# Tuning a nanobody against a Rhizobium fredii DUF3102 protein

The residue to get your bearings from is a tryptophan in one of the target's helices, which offers a binder both a broad ring to lean on and a hydrogen-bond donor. The target is a DUF3102 domain-containing protein from Rhizobium fredii, and the binder is a nanobody (VHH). All structures and binding changes here are computer predictions, with nothing measured at the bench.

Target sequence: DKLRKRVGEANTLERRIELGRRLIKIKADLPHGHFGPWVRDTSGWSPATVHNYMRLAKEADLQERAAA

Starting nanobody: QVQLVESGGGLVQAGGSLRLSCAASGRTSDILVMGWFRQAPGKEREIVGAINILFGRTYYADSVRGRVTISRDYAQNTVYLQMNSLKPEDTAVYYCAATLRPIDLSGLQTATDLYWGQGTQVTVSS

Modelled complex:
Amino acid sequence: DKLRKRVGEANTLERRIELGRRLIKIKADLPHGHFGPWVRDTSGWSPATVHNYMRLAKEADLQERAAA
Amino acid sequence: QVQLVESGGGLVQAGGSLRLSCAASGRTSDILVMGWFRQAPGKEREIVGAINILFGRTYYADSVRGRVTISRDYAQNTVYLQMNSLKPEDTAVYYCAATLRPIDLSGLQTATDLYWGQGTQVTVSS
């Protein structure tokens, strides 16, 4: 049970980081001012939630570069 | 380039259930929306439902609401359409569609430049 829980928690974190990375890419590919309305309308998430996912991905990328 | 392959179609009796699968290959990491359409003989192709790949939100057409469920398998880039309480009027060719564009789910019905699968026949006998 404990090992299964730890694997589940790691998978959830990795999926959140992946989502944040995809959001960053989509934002970079959309015209200025289009990302906010799009993510709100398609996800129903608050701006704070979206920013938290993107921040998590940026932090993970920084750690990966520092470890290289 | 995205390729979609449907499977799971077949003959089923009214009241029965069937699960369709749509396996995506190619640029699957860029897919944002996947959905299911159907076309019965003599009718226009119509949306059955759609799923946002990133957020997991779903949309269902009124004609099937309450009888179908769309889900995805993160590991295999596969989307499923579970159909229950099937009726003869559900008889159609079912198509999987996908887009890489950041559109709303309701917009899939009118979207252009969709990737399409080959279709799989579902026949519901009374």

Numbering runs sequentially along each chain and follows no antibody scheme. At the start, the nanobody's CDR1 loop meets target Arg22 and Ile26, CDR2 spans a patch that includes target Leu19, Thr42 and Trp45, and CDR3 rests on target Leu30 and that tryptophan, Trp38. Each design is made from, and compared with, the best so far, which I call the current lead.

## Ile31Gln

With Ile31Gln in CDR1, predicted affinity falls. Ile31 makes a backbone hydrogen bond to target Arg22, and the glutamine version cannot be placed reliably on the target. Glutamine has the same backbone atoms, so that bond alone doesn't explain the loss. The branched isoleucine may help shape the loop, and it stays.

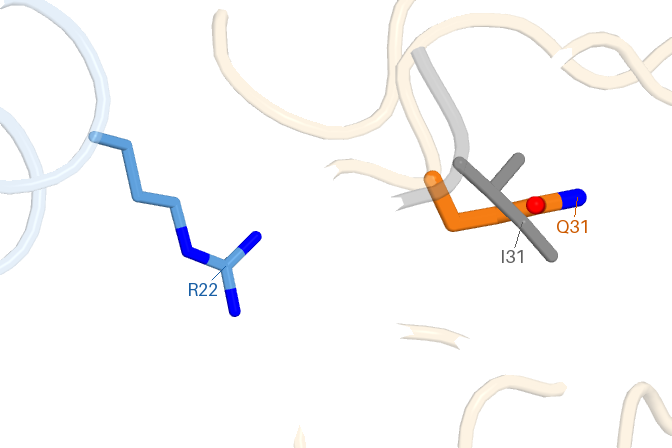
Ile31Gln beside target Arg22, with the old side chain in gray, the new one in orange and the target in blue. The close-ups each come from a single predicted structure, whose polar contacts are dashed; a bond that most other predictions lack is treated as absent in the text.

## Leu54Arg + Pro102Tyr

Pairing Leu54Arg in CDR2 with Pro102Tyr in CDR3 makes the modelled interface deteriorate, so neither is kept. Leu54 lies against target Leu19 and Arg22, while Pro102 touches target Leu30 and Trp38 and hydrogen-bonds to the latter through its backbone.

No dependable arrangement emerges for this design. An arginine near Arg22 could be repelled, and tyrosine gives up proline's compact, rigid ring, but either mutation could be responsible.

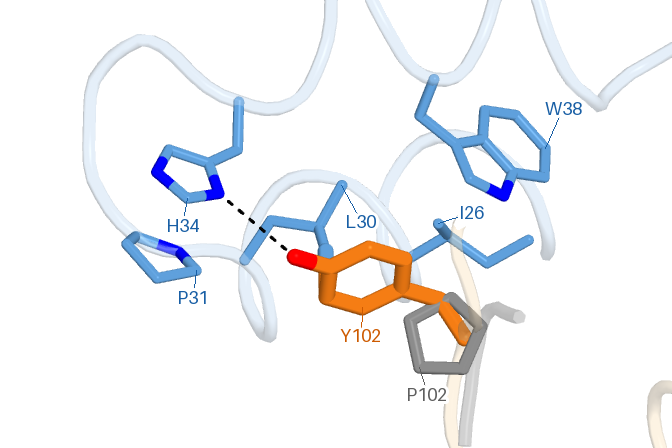
Pro102Tyr among target Ile26, Leu30, Pro31, His34 and Trp38.

## Phe55Ser + Asp104Phe

Predicted affinity rises with Phe55Ser in CDR2 plus Asp104Phe in CDR3, and this design becomes the current lead. Phe55 contacts target Leu23, Trp38, Thr42, Ser43 and Trp45. The much smaller serine keeps Ser43 and Trp45 and adds a hydrogen bond to the Thr42 backbone. At position 104, aspartate only grazes target Asp41 and Thr42, whereas phenylalanine settles against Pro37, Trp38 and Asp41.

Nearby, binder Asn52 gains packing and a hydrogen bond with target Thr42, and binder Arg57 reaches target Gly44. Plausibly, serine lets CDR2 sit closer, while phenylalanine covers a nonpolar surface and removes a negative charge near Asp41. The credit belongs to the pair, since the two arrive together.

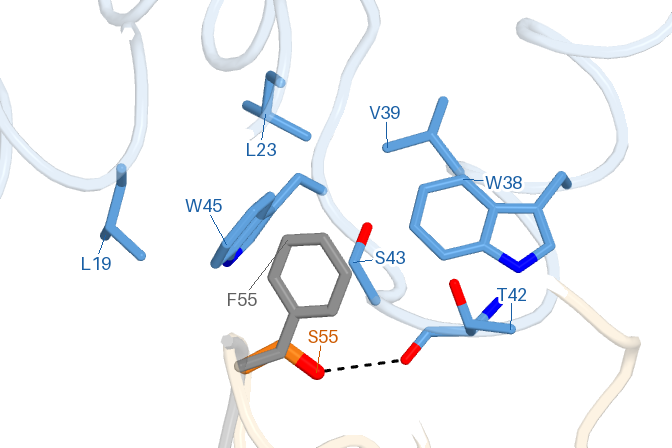
Phe55Ser with surrounding target residues, including Leu23, Trp38, Thr42, Ser43 and Trp45.

## Leu32Ala + Phe104Tyr

The design carrying Leu32Ala in CDR1 and Phe104Tyr in CDR3 is expected to be a far weaker binder, and it is dropped. In the current lead, Leu32 leans on target Ile26 and Phe104 covers target Pro37, Trp38 and Asp41. The new contacts are too uncertain to read. Alanine may leave a gap over Ile26, and tyrosine's hydroxyl may lack a partner, but their effects can't be separated.

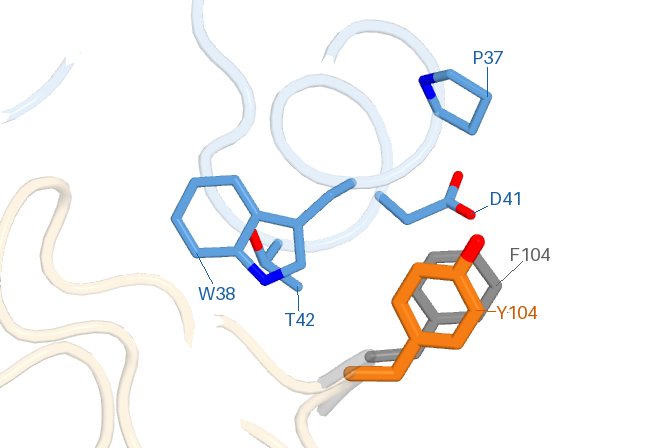
Phe104Tyr next to target Pro37, Trp38, Asp41 and Thr42.

## Ser29Ala

Ser29Ala in CDR1 leaves computed binding about level. Both residues make the same backbone hydrogen bond to target Arg22, which suggests that the serine hydroxyl contributes little. The current lead retains serine.

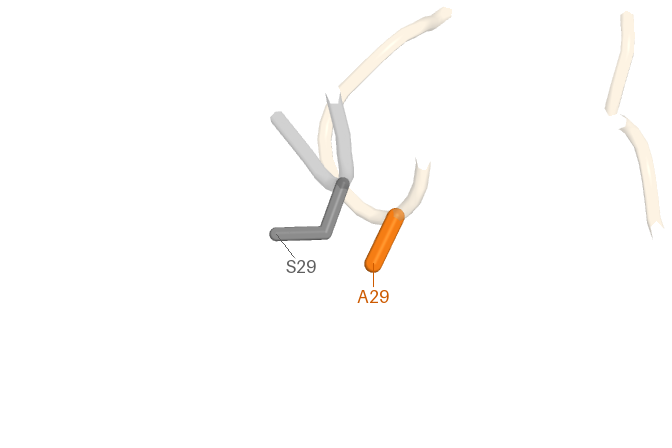
Ser29Ala, with no target residue near enough to be drawn.

## Arg57Lys + Phe104Gly

Computed binding goes down when Arg57Lys in CDR2 is combined with Phe104Gly in CDR3. In the current lead, Arg57 hydrogen-bonds to the backbone of target Asp41 and lies along Thr42, Ser43 and Gly44.

The prediction doesn't settle on a structure for the new complex. Glycine removes the ring that covers target Pro37 and Trp38, and lysine keeps arginine's charge without its flat, hydrogen-bonding head. Either loss might matter, and neither mutation carries forward.

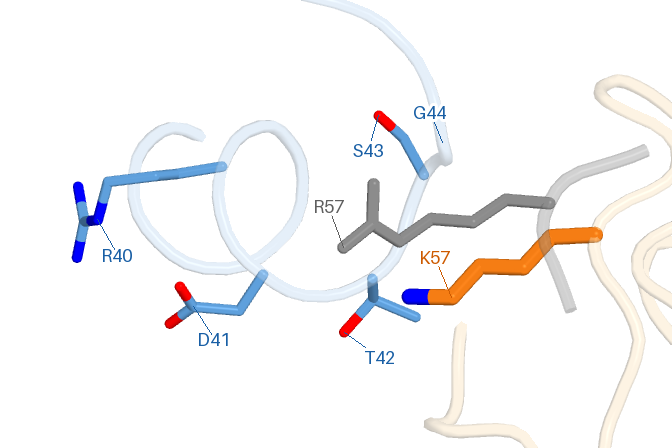
Arg57Lys alongside the target stretch from Arg40 to Gly44.

## Ile103Gln

The modelled interface deteriorates with Ile103Gln in CDR3, so isoleucine remains. Ile103 hydrogen-bonds to target Trp38 through its backbone, and the glutamine design has no trustworthy placement to compare. As at position 31, the contact doesn't account for the result, though the side chain may help hold its backbone in position.

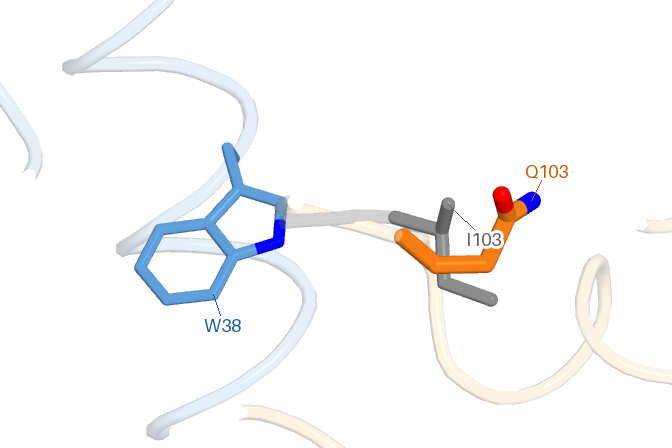
Ile103Gln near target Trp38.

## Phe104Trp

Phe104Trp, made alone, causes predicted affinity to fall. Phenylalanine fits against target Pro37, Trp38 and Asp41, but how the tryptophan version would dock is unclear. Because this design isolates position 104, it shows that simply being aromatic isn't enough there. The double ring is probably too large or awkwardly shaped, and Phe104 stays.

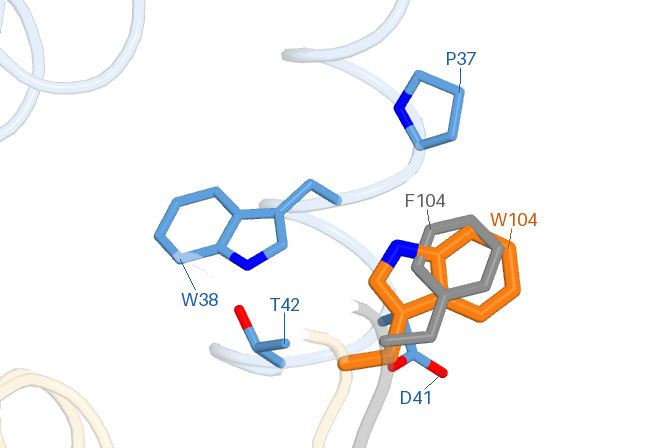
Phe104Trp with target Pro37, Trp38, Asp41 and Thr42.

## Asp30Ser + Arg101Thr

Asp30Ser in CDR1 plus Arg101Thr in CDR3 is expected to give a weaker binder and is set aside. Position 30 only brushes target Arg22 with either residue, and position 101 has no consistent target contact before or after.

The differences appear elsewhere. Binder Pro102 loses its backbone hydrogen bond to target Trp38, Phe104 loses target Pro37, and Ser55 moves its hydrogen bond from the backbone of target Thr42 to that of Ser43. Binder Leu32 and Leu54 pick up target Trp38 and Leu23, respectively, apparently without compensating. One or both charged residues may help position the loops.

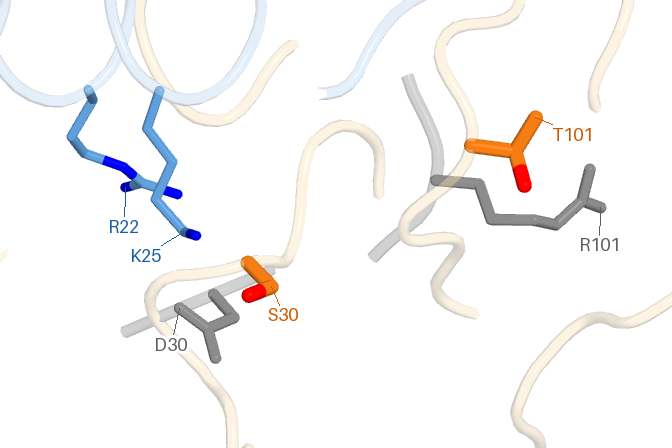
Asp30Ser and Arg101Thr, shown with target Arg22 and Lys25.

## Val33Ile

With Val33Ile in CDR1, the modelled interface improves, and the mutation joins the current lead. Valine has no lasting contact with the target, while isoleucine just reaches target Thr42. So light a touch hardly explains the gain. The extra carbon might also fill space within the nanobody and support its binding loops.

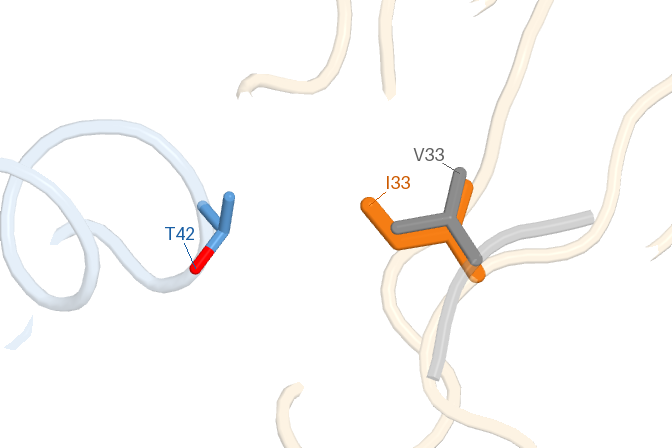
Val33Ile near target Thr42.

## Ser55Leu

Ser55Leu in CDR2 sends computed binding down. Leucine keeps the contacts with target Ser43 and Trp45 and adds Trp38, but it cannot make serine's hydrogen bond to the Thr42 backbone.

Its neighbours shift too. Binder Asn52 loses its own bond to that backbone, and Leu54 loses a backbone hydrogen bond to target Arg15. Binder Arg57 trades its bond to the target backbone at Asp41 for ones at Arg40 and Thr42. The added bulk seems to disturb a polar network worth more than the extra packing, and serine stays.

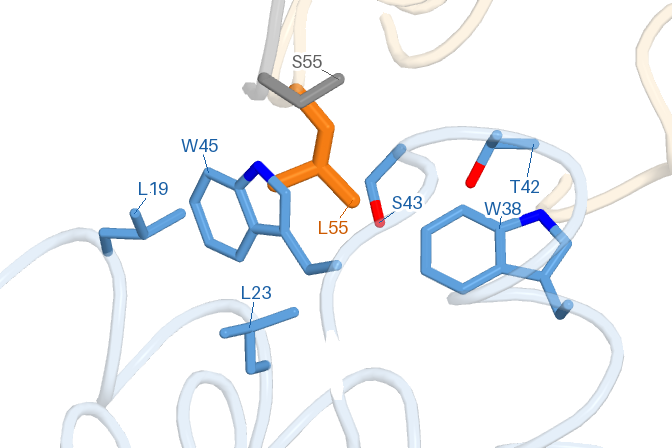
Ser55Leu among target Leu19, Leu23, Trp38, Thr42, Ser43 and Trp45.

## Ser55Asn

Predicted affinity falls with Ser55Asn, leaving the current lead unchanged. Asparagine still touches target Ser43 and Trp45, but it hydrogen-bonds to the backbone of Ser43 in place of Thr42. Taken with the leucine result, this suggests that polarity alone is insufficient and that serine's short reach suits the Thr42 backbone.

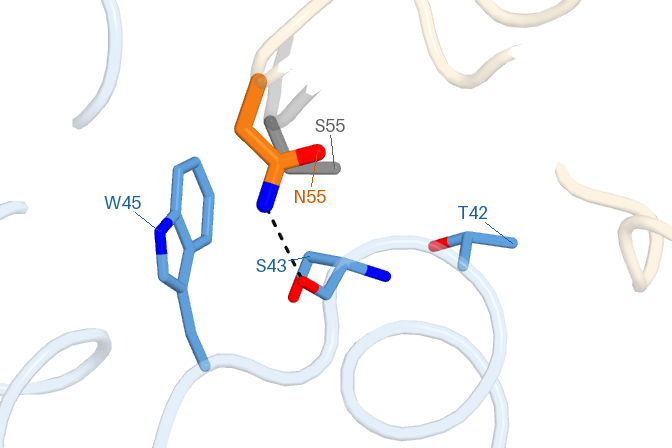
Ser55Asn beside target Thr42, Ser43 and Trp45.

## Leu54Gly + Pro102Ile

The modelled interface deteriorates sharply with Leu54Gly in CDR2 plus Pro102Ile in CDR3, and both are discarded. Leu54 contacts target Leu19 and Arg22, with a backbone hydrogen bond to Arg15. Pro102 nestles among target Ile26, Leu30 and Trp38, with a backbone hydrogen bond to the tryptophan.

This design yields no convincing bound structure. Both mutations could cost packing and loosen a loop, but these positions are again changed together, so their shares are unknown.

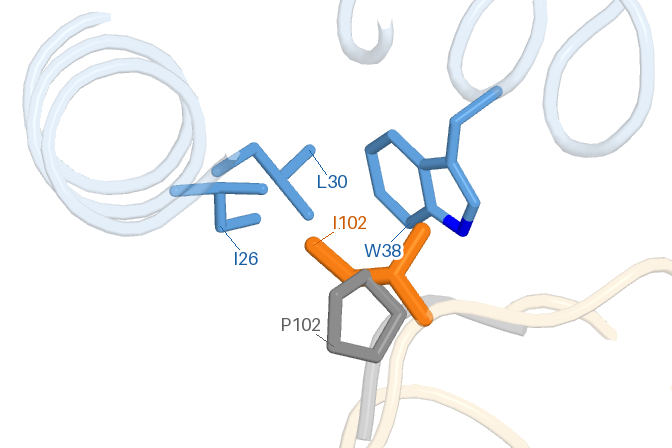
Pro102Ile laid onto the earlier design's pose, with target Ile26, Leu30 and Trp38.

## Leu32Ile

Computed binding goes up with Leu32Ile in CDR1, making this the current lead. Isoleucine keeps leucine's contact with target Ile26 and also reaches Trp38, although binder Arg57 slips away from target Gly44. Leucine and isoleucine are isomers, so the likely advantage is shape: branching closer to the backbone appears to suit the space between Ile26 and Trp38.

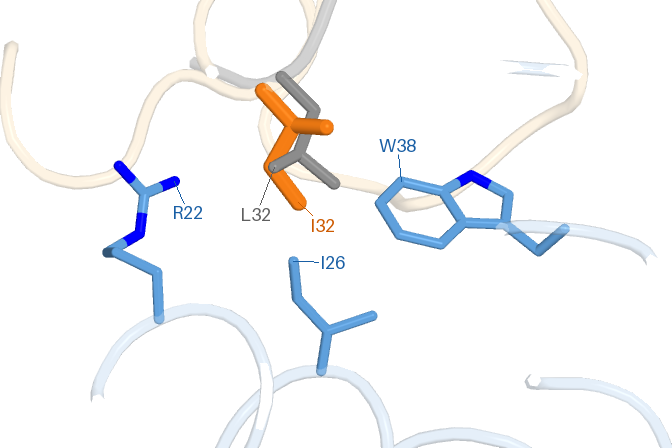
Leu32Ile with target Arg22, Ile26 and Trp38.

## Ile31Asp

The Ile31Asp design is expected to be a much weaker binder and is not kept. In place of isoleucine's backbone hydrogen bond, aspartate forms a salt bridge with target Arg22, which sounds attractive until you look around it.

Binder Ser29 loses its backbone bond to Arg22, and binder Asp30 ends up near the like-charged target Asp29. In CDR2, Ser55 loses its hydrogen bond and Arg57 its packing at target Thr42. New contacts from binder Ser29 to target Lys25 and from binder Ile33 to Thr42 apparently don't make up for this. My inference is that the charge pair comes at the cost of the wider fit.

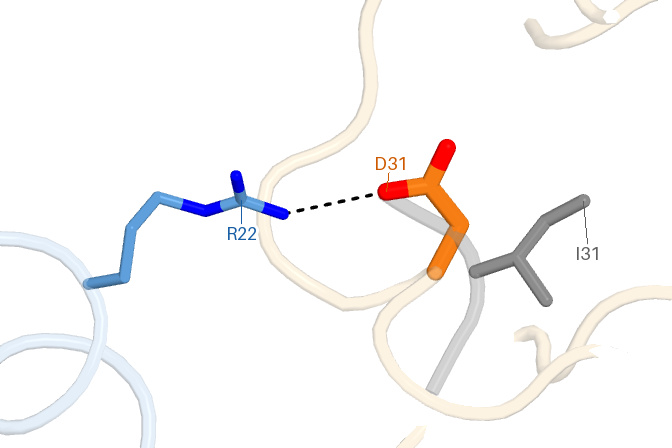
Ile31Asp beside target Arg22.

## Arg57Asp

Predicted affinity falls steeply with Arg57Asp in CDR2, so arginine stays. Arg57 donates a hydrogen bond to the backbone of target Asp41 and rests on Thr42 and Ser43. The aspartate design can't be positioned with any certainty. Its short, negative side chain cannot donate that bond and would probably be repelled by Asp41 and nearby backbone carbonyls.

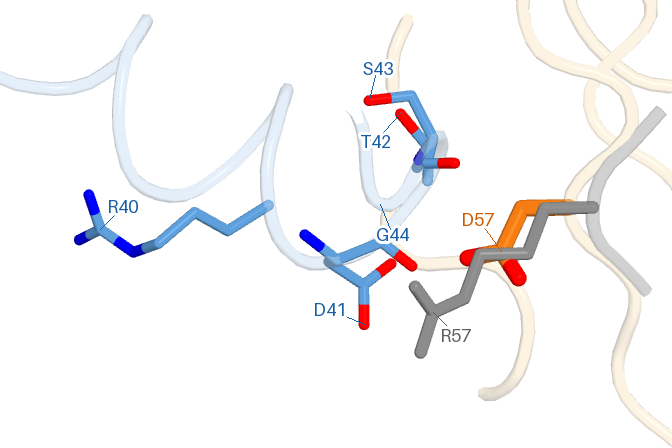
Arg57Asp laid onto the earlier design's pose, along target Arg40 to Gly44.

## The resulting nanobody

The best design overall carries Leu32Ile + Val33Ile + Phe55Ser + Asp104Phe. It is expected to be a far stronger binder than the starting nanobody, although its interface is predicted with only moderate confidence.

Final sequence: QVQLVESGGGLVQAGGSLRLSCAASGRTSDIIIMGWFRQAPGKEREIVGAINILSGRTYYADSVRGRVTISRDYAQNTVYLQMNSLKPEDTAVYYCAATLRPIFLSGLQTATDLYWGQGTQVTVSS

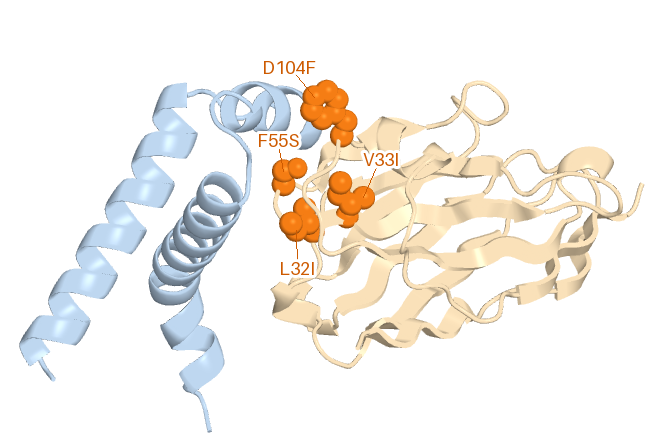
The whole final complex, with the target in pale blue, the binder in pale orange and the side chains that differ from the start as orange spheres.

## What this target wants from a binder

The predictions favor closely fitted nonpolar side chains around target Trp38. Binder Ile32 and Pro102 bridge it to target Ile26, and Phe104 covers it together with target Pro37. Phenylalanine does better than tryptophan at 104, and isoleucine better than valine at the peripheral position 33. Leu54 covers target Leu19 and Arg22, though it and Pro102 are only ever tested together.

Along target Asp41 to Ser43, the predictions favor hydrogen bonds to the target backbone, supplied by binder Asn52, a small Ser55 and a long, positive Arg57. They also favor isoleucine at binder positions 31 and 103, even though these meet target Arg22 and Trp38 through their backbones. Position 29 accepts serine or alanine.

On this computed evidence, avoid leucine or asparagine at 55, a negative charge at 57, and polar replacements at 31 or 103, even one that offers a salt bridge to target Arg22.